The starting design is a 121-residue nanobody (VHH) modeled against tRNA epoxyqueuosine(34) reductase QueG from Betaproteobacteria, of which the sequence shown may be a single domain. All structures and effects on binding described here are computed, and none has been tested by experiment. Residues are numbered sequentially along each chain, not by an antibody scheme.

Target: MSLIELFVWDEGVFKEKLAGSAIYRIGHEQWLRNIAVALGNAPVSLEIIEALRARSAHVSEMVREHVAWALARHGVAV

Starting design: DVQLQESGGGSVQAGGSLTLSCTASGLDLSIYAVGWYRQAPGKERELIATILVNGKTLYKDSVQGRFIITRDNTGDNTKSTVTLQMNRLKPEDTAVYYCNTPRVNPARDTWGQGTRVTVSS

The binder's framework residue Leu47 rests on Leu46 and Glu50 in a target helix. In CDR2, Thr50 touches target Leu46, Lys56 touches target Val44, and Leu58 covers target Val44, Ser45 and Leu46, where a loop enters that helix. CDR3 surrounds target Arg53: Pro102 and Pro106 lie against it, the backbone of Arg103 hydrogen-bonds to it, and Asp109 forms a salt bridge with it. The binder's Val104 makes a backbone hydrogen bond to target Ser56 and packs against target Ala68, Leu71 and Val78.

Each candidate is built from, and compared with, the best design so far, called the incumbent. All mutations are in the binder.

## Candidate 1

Leu58Ser, in CDR2, is predicted to weaken binding. Leucine covers target Val44, Ser45 and Leu46, whereas the serine variant cannot be placed reliably on the target. A small polar side chain probably leaves this largely nonpolar patch poorly covered.

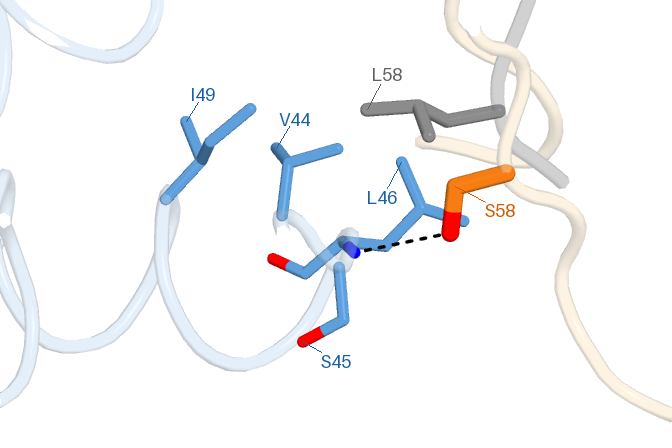
Leu58Ser beside target Val44, Ser45, Leu46 and Ile49, with the old side chain in gray, the new one in orange and target residues in blue. These views use one predicted model apiece and draw its polar contacts as dashes; some don't hold up in repeat predictions, and the text doesn't count them.

## Candidate 2

Asp109Gln, in CDR3, leaves predicted binding about the same. The salt bridge to target Arg53 becomes a hydrogen bond from the neutral amide, which suggests that a polar partner serves here without a full negative charge. The starting design remains the incumbent.

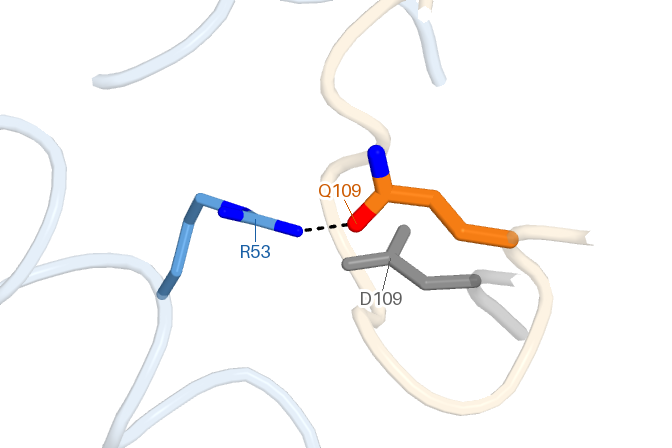
Asp109Gln with target Arg53.

## Candidate 3

Asn105Tyr makes no appreciable difference to predicted binding. This CDR3 asparagine only grazes target Ser56 and Ala57, and tyrosine finds no lasting contact. The backbone hydrogen bonds from binder Arg103 and Val104 to target Arg53 and Ser56 disappear, while binder Ala33 and Pro102 gain packing on target Val76. These changes may offset each other.

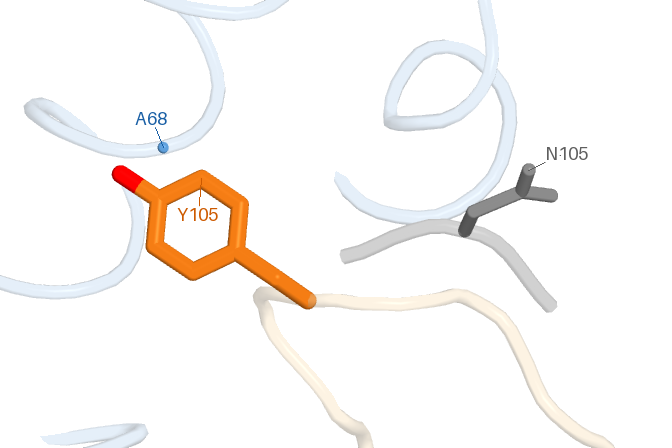
Asn105Tyr near target Ala68, with the old binder laid onto the new pose.

## Candidate 4

With Asp109Phe, binding is predicted to weaken. The aspartate pairs with target Arg53, but the phenylalanine variant has no dependable modeled position. A bulky ring with no polar group seems a poor fit beside this arginine, and the mutation is dropped.

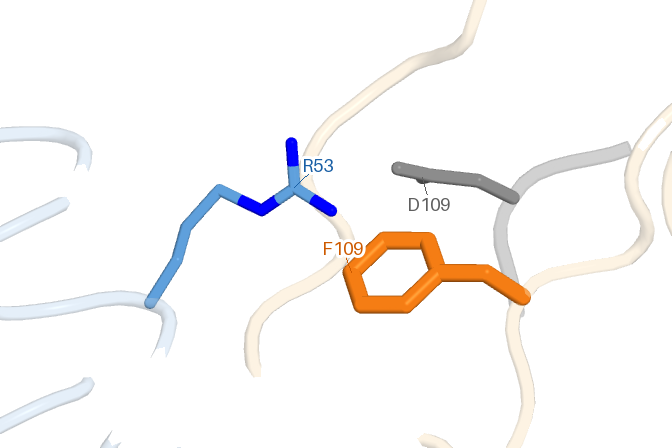
Asp109Phe with target Arg53.

## Candidate 5

Asp109Glu is essentially neutral for predicted binding. The longer acid keeps the salt bridge to target Arg53, and binder Val104 adds a backbone-to-backbone hydrogen bond with target Ala77. The position appears to accommodate either length of carboxylate, and aspartate stays.

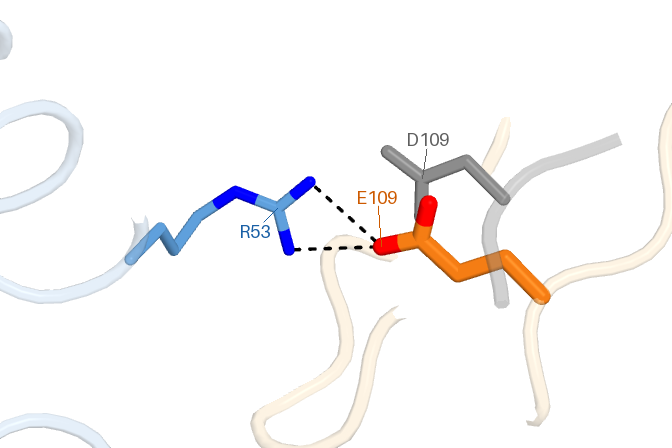
Asp109Glu with target Arg53.

## Candidate 6

Ile31Lys + Pro102Ala has little effect on predicted binding. Position 31, in CDR1, makes no sustained contact as either residue. In CDR3, alanine gives up proline's packing on target Arg53 and only brushes Arg53, Val76 and Ala77. New packing of binder Ala33 on target Val76 and binder Leu52 on target Val44 may compensate. Neither mutation is kept.

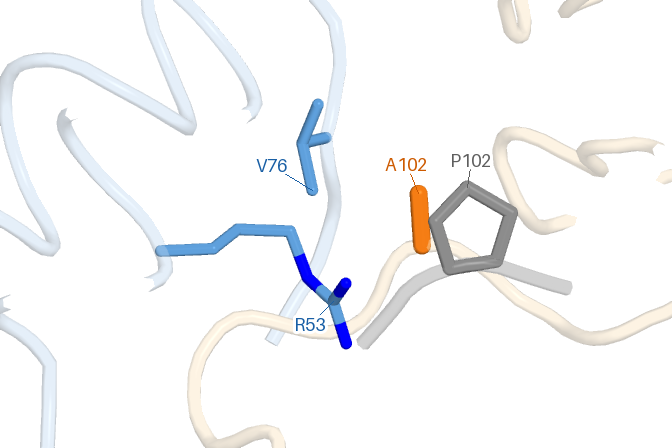
Pro102Ala with target Arg53 and Val76.

## Candidate 7

Predicted binding holds steady with Leu52Ile. This CDR2 leucine lightly touches target His74, and its isomer is similarly marginal against Val44, His74 and Gly75. Binder Tyr32 gains packing on target Ala77, but the incumbent is unchanged.

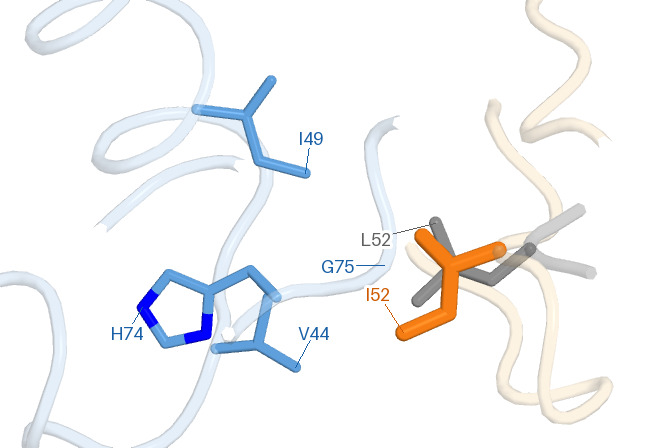
Leu52Ile among target Val44, Ile49, His74 and Gly75.

## Candidate 8

Leu58Phe is predicted to weaken binding greatly. Where leucine fits over target Val44, Ser45 and Leu46, phenylalanine leaves the binder without a credible placement. Nonpolar character alone is apparently insufficient, and the rigid ring may be too large for this spot.

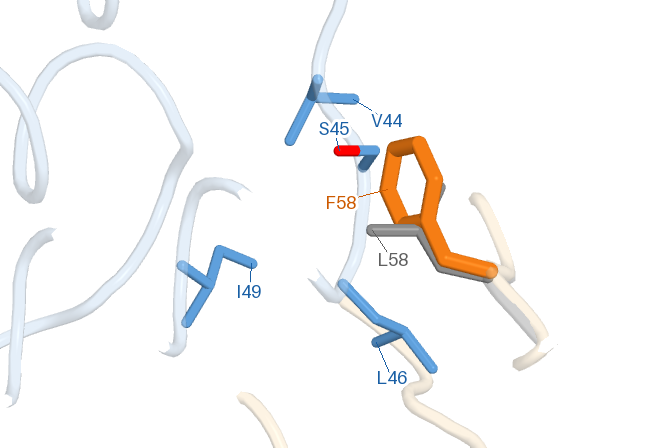
Leu58Phe near target Val44, Ser45, Leu46 and Ile49, with the variant laid onto the earlier design's pose.

## Candidate 9

Pro102Leu is predicted to strengthen binding. Proline lies against target Arg53, whereas leucine packs on Val76 in the target's C-terminal loop. Elsewhere, binder Tyr37 gains a hydrogen bond to target Arg53 and binder Leu52 meets target Val44. The longer aliphatic side chain plausibly fills the space between helix and loop more completely. This candidate becomes the incumbent.

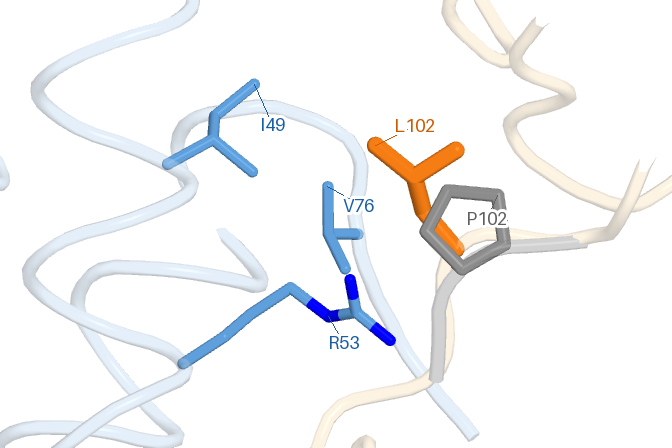
Pro102Leu with target Ile49, Arg53 and Val76.

## Candidate 10

Leu58Phe, now on the Leu102 background, is again predicted to weaken binding severely. Leucine's contacts with target Val44, Ser45 and Leu46 give way to an uncertain pose, so the change in CDR3 does not appear to relieve the mismatch in CDR2.

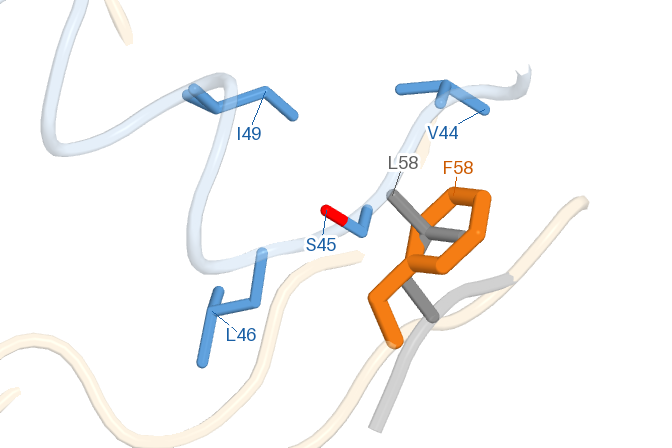
Leu58Phe with target Val44, Ser45, Leu46 and Ile49.

## Candidate 11

Together, Leu58Met + Arg103Tyr are predicted to weaken binding. Methionine still covers target Val44, Ser45 and Leu46, and Tyr103 in CDR3 retains the backbone hydrogen bond to target Arg53. The contacts do not explain the loss, which cannot be assigned to either mutation. Both are discarded.

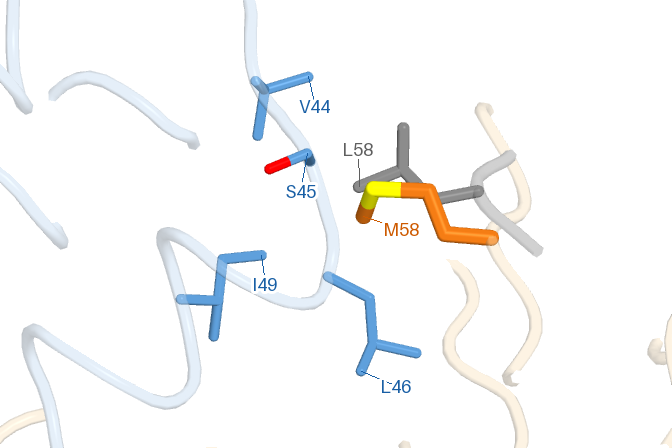
Leu58Met with target Val44, Ser45, Leu46 and Ile49.

## Candidate 12

Arg103Trp leaves predicted binding roughly level. Tryptophan only skims target Arg53 and Ala77, and the backbone hydrogen bond to Arg53 is lost. Binder Val104 also loses its bond to target Ser56, and binder Pro106 its packing on Arg53. A new backbone-to-backbone hydrogen bond between binder Val53 and target Gly75 may partly compensate. Arginine is retained.

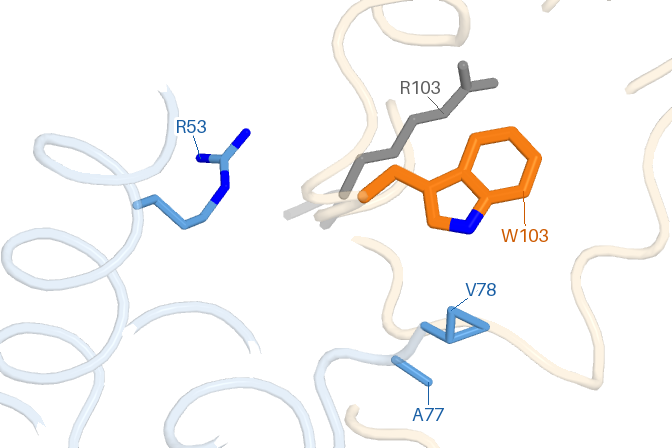
Arg103Trp with target Arg53, Ala77 and Val78.

## Candidate 13

No clear shift in predicted binding follows Tyr32Phe + Asp109Thr. In CDR1, tyrosine's packing on target Val78 fades to a light touch, and threonine gives up the salt bridge to target Arg53. Meanwhile binder Val104 gains packing on target Val76 and Val78 and a backbone-to-backbone hydrogen bond with Ala77. The salt bridge thus seems dispensable, at least alongside these gains. The pair is not carried forward.

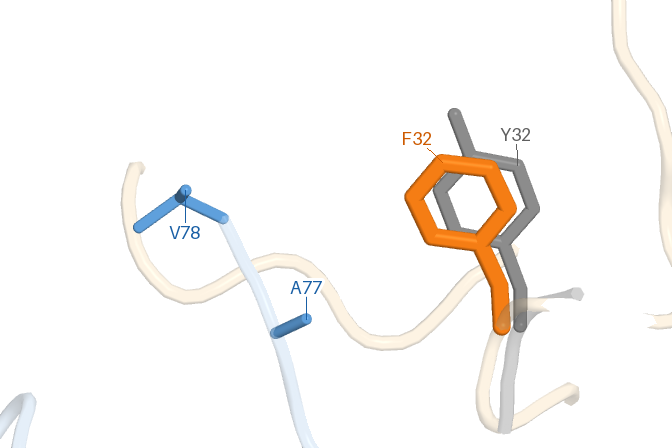
Tyr32Phe with target Ala77 and Val78.

## Candidate 14

Leu58Pro is predicted to strengthen binding. Proline keeps the packing on target Ser45 and Leu46 but releases Val44. Binder Leu52 now packs on target Ile49 and Gly75, and binder Val53 forms a backbone-to-backbone hydrogen bond with Gly75. The compact ring may let CDR2 settle closer while still offering the nonpolar surface that serine lacks. The new incumbent carries Pro58 and Leu102.

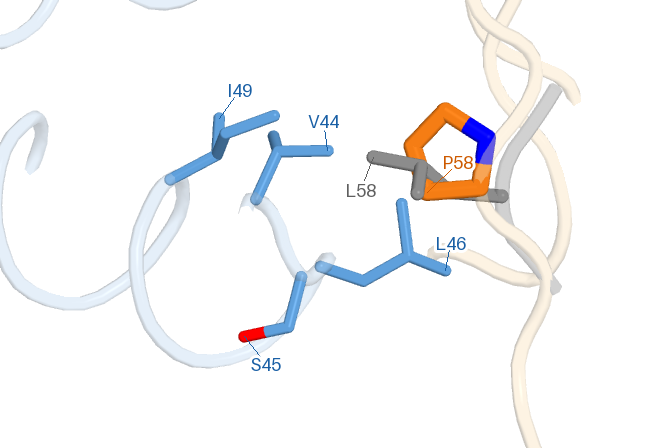
Leu58Pro with target Val44, Ser45, Leu46 and Ile49.

## Candidate 15

Leu102Gly is predicted to weaken binding sharply. In the current incumbent's model the leucine lies against target Arg53, while glycine makes only glancing contact with target Val76 and Ala77. Removing the side chain probably leaves a gap and loosens CDR3. Since alanine roughly matched proline earlier, albeit with a second mutation, glycine's flexibility may matter as well as its size.

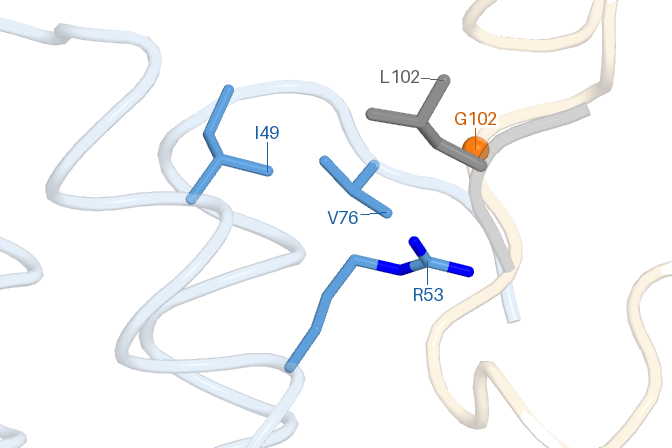
Leu102Gly with target Ile49, Arg53 and Val76.

## Candidate 16

Tyr32Arg + Pro106Met is predicted to weaken binding. Position 32 has no persistent contact in either model, and methionine packs on target Arg53 as proline does. Binder Leu102 gains target Val76, but binder Val104 loses target Leu71. Removing the proline may alter the shape of CDR3, although the two mutations cannot be separated. Neither is adopted.

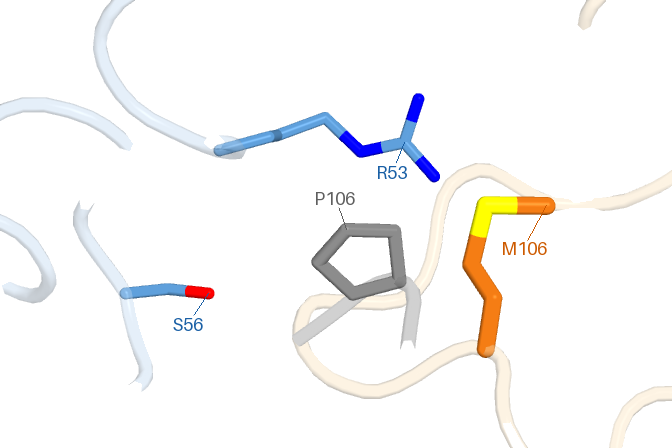
Pro106Met with target Arg53 and Ser56.

## Candidate 17

The CDR2 pair Thr50Ser + Val53Thr is predicted to strengthen binding. Serine keeps only faint contact with target Leu46, on which threonine packed. Binder Thr53 preserves valine's packing and backbone-to-backbone hydrogen bond with target Gly75, and adds a side-chain hydrogen bond to that glycine's backbone. Binder Arg103 and Val104 also gain packing on target Val78 and Ala77, respectively. A hydroxyl on a valine-shaped side chain should suit exposed loop backbone, but neither mutation is tested alone. Both enter the incumbent.

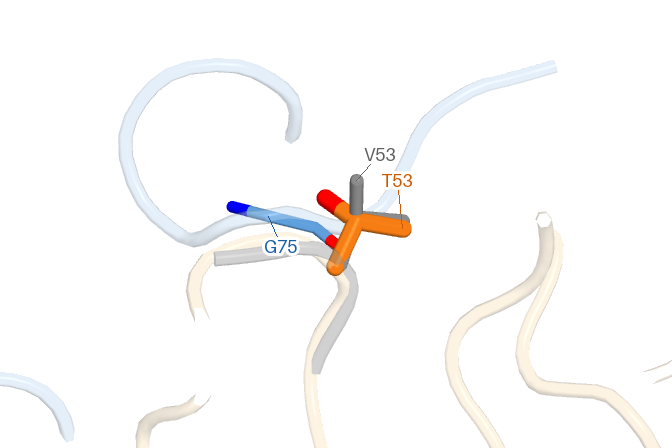
Binder Val53Thr with target Gly75.

## Candidate 18

Pro58Asp + Asn105His is predicted to weaken binding drastically. Pro58 packs on target Ser45 and Leu46 and Asn105 grazes target Arg53 and Ser56, whereas the double mutant has no well-defined pose. A charge against Leu46 is the likelier cause, given the earlier sensitivity of position 58, but histidine may contribute.

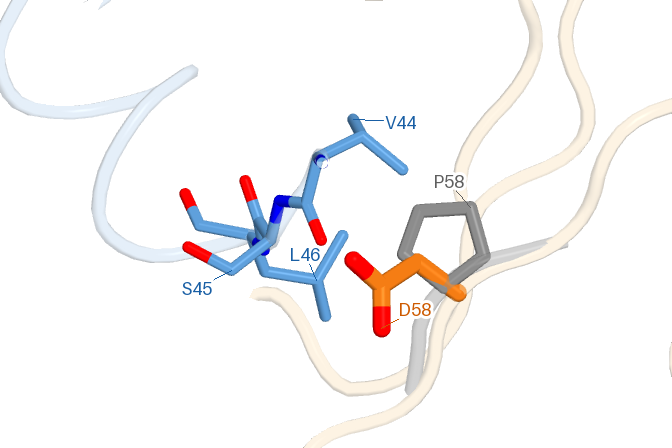
Pro58Asp near target Val44, Ser45 and Leu46, with the variant laid onto the earlier design's pose.

## Candidate 19

Asn54Asp leaves predicted binding essentially unchanged. This CDR2 asparagine only skirts target Arg73, His74 and Gly75, and aspartate forms no stable contact, even with the arginine nearby. The position appears peripheral, and the incumbent stands.

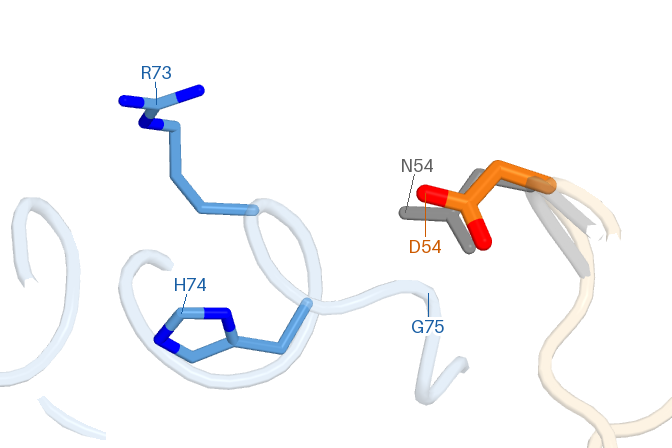
Asn54Asp with target Arg73, His74 and Gly75.

## Final design

The best design is candidate 17, which carries Thr50Ser + Val53Thr + Leu58Pro + Pro102Leu. It is predicted to bind far more strongly than the starting design, and its interface is modeled with confidence.

Final sequence: DVQLQESGGGSVQAGGSLTLSCTASGLDLSIYAVGWYRQAPGKERELIASILTNGKTPYKDSVQGRFIITRDNTGDNTKSTVTLQMNRLKPEDTAVYYCNTLRVNPARDTWGQGTRVTVSS

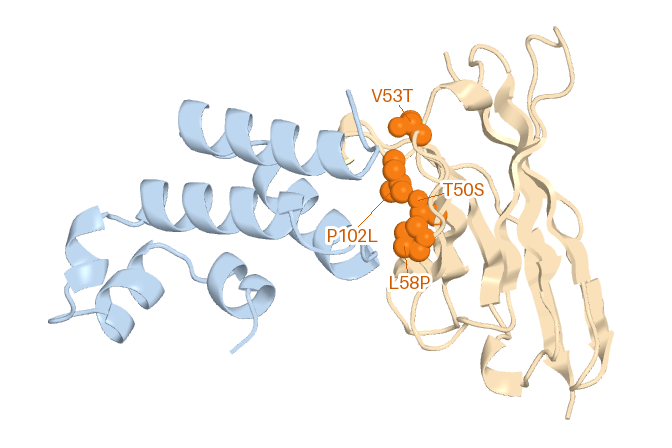
The whole final complex, with the target in pale blue, the binder in pale orange and the side chains that differ from the start as orange spheres.

## What the predictions favor

Along the target helix bearing Leu46 and Glu50, the predictions favor nonpolar packing from binder Leu47 and a compact, nonpolar residue at position 58, where proline outperforms leucine. Serine and especially phenylalanine are disfavored there, while methionine and aspartate fare poorly in double mutants.

Around target Arg53, the favored arrangement has an aliphatic side chain at binder position 102, with leucine the best tried and glycine one to avoid. Binder Pro106 adds packing, and the backbones of Arg103 and Val104 hydrogen-bond to target Arg53 and Ser56. Position 109 accepts aspartate, glutamate or glutamine, and threonine in a double mutant, but phenylalanine is disfavored.

At the target's C-terminal loop, the models favor nonpolar contact combined with hydrogen bonds to the backbone. Binder Thr53, introduced together with Ser50, bonds to target Gly75, and binder Leu52 bridges target Ile49 and Gly75. Binder Ala33 meets target Val76, Arg103 lies on target Val78, and Val104 packs against target Leu71, Ala77 and Val78. The mutations tried at the peripheral binder positions 31, 54 and 105 bring no predicted gain.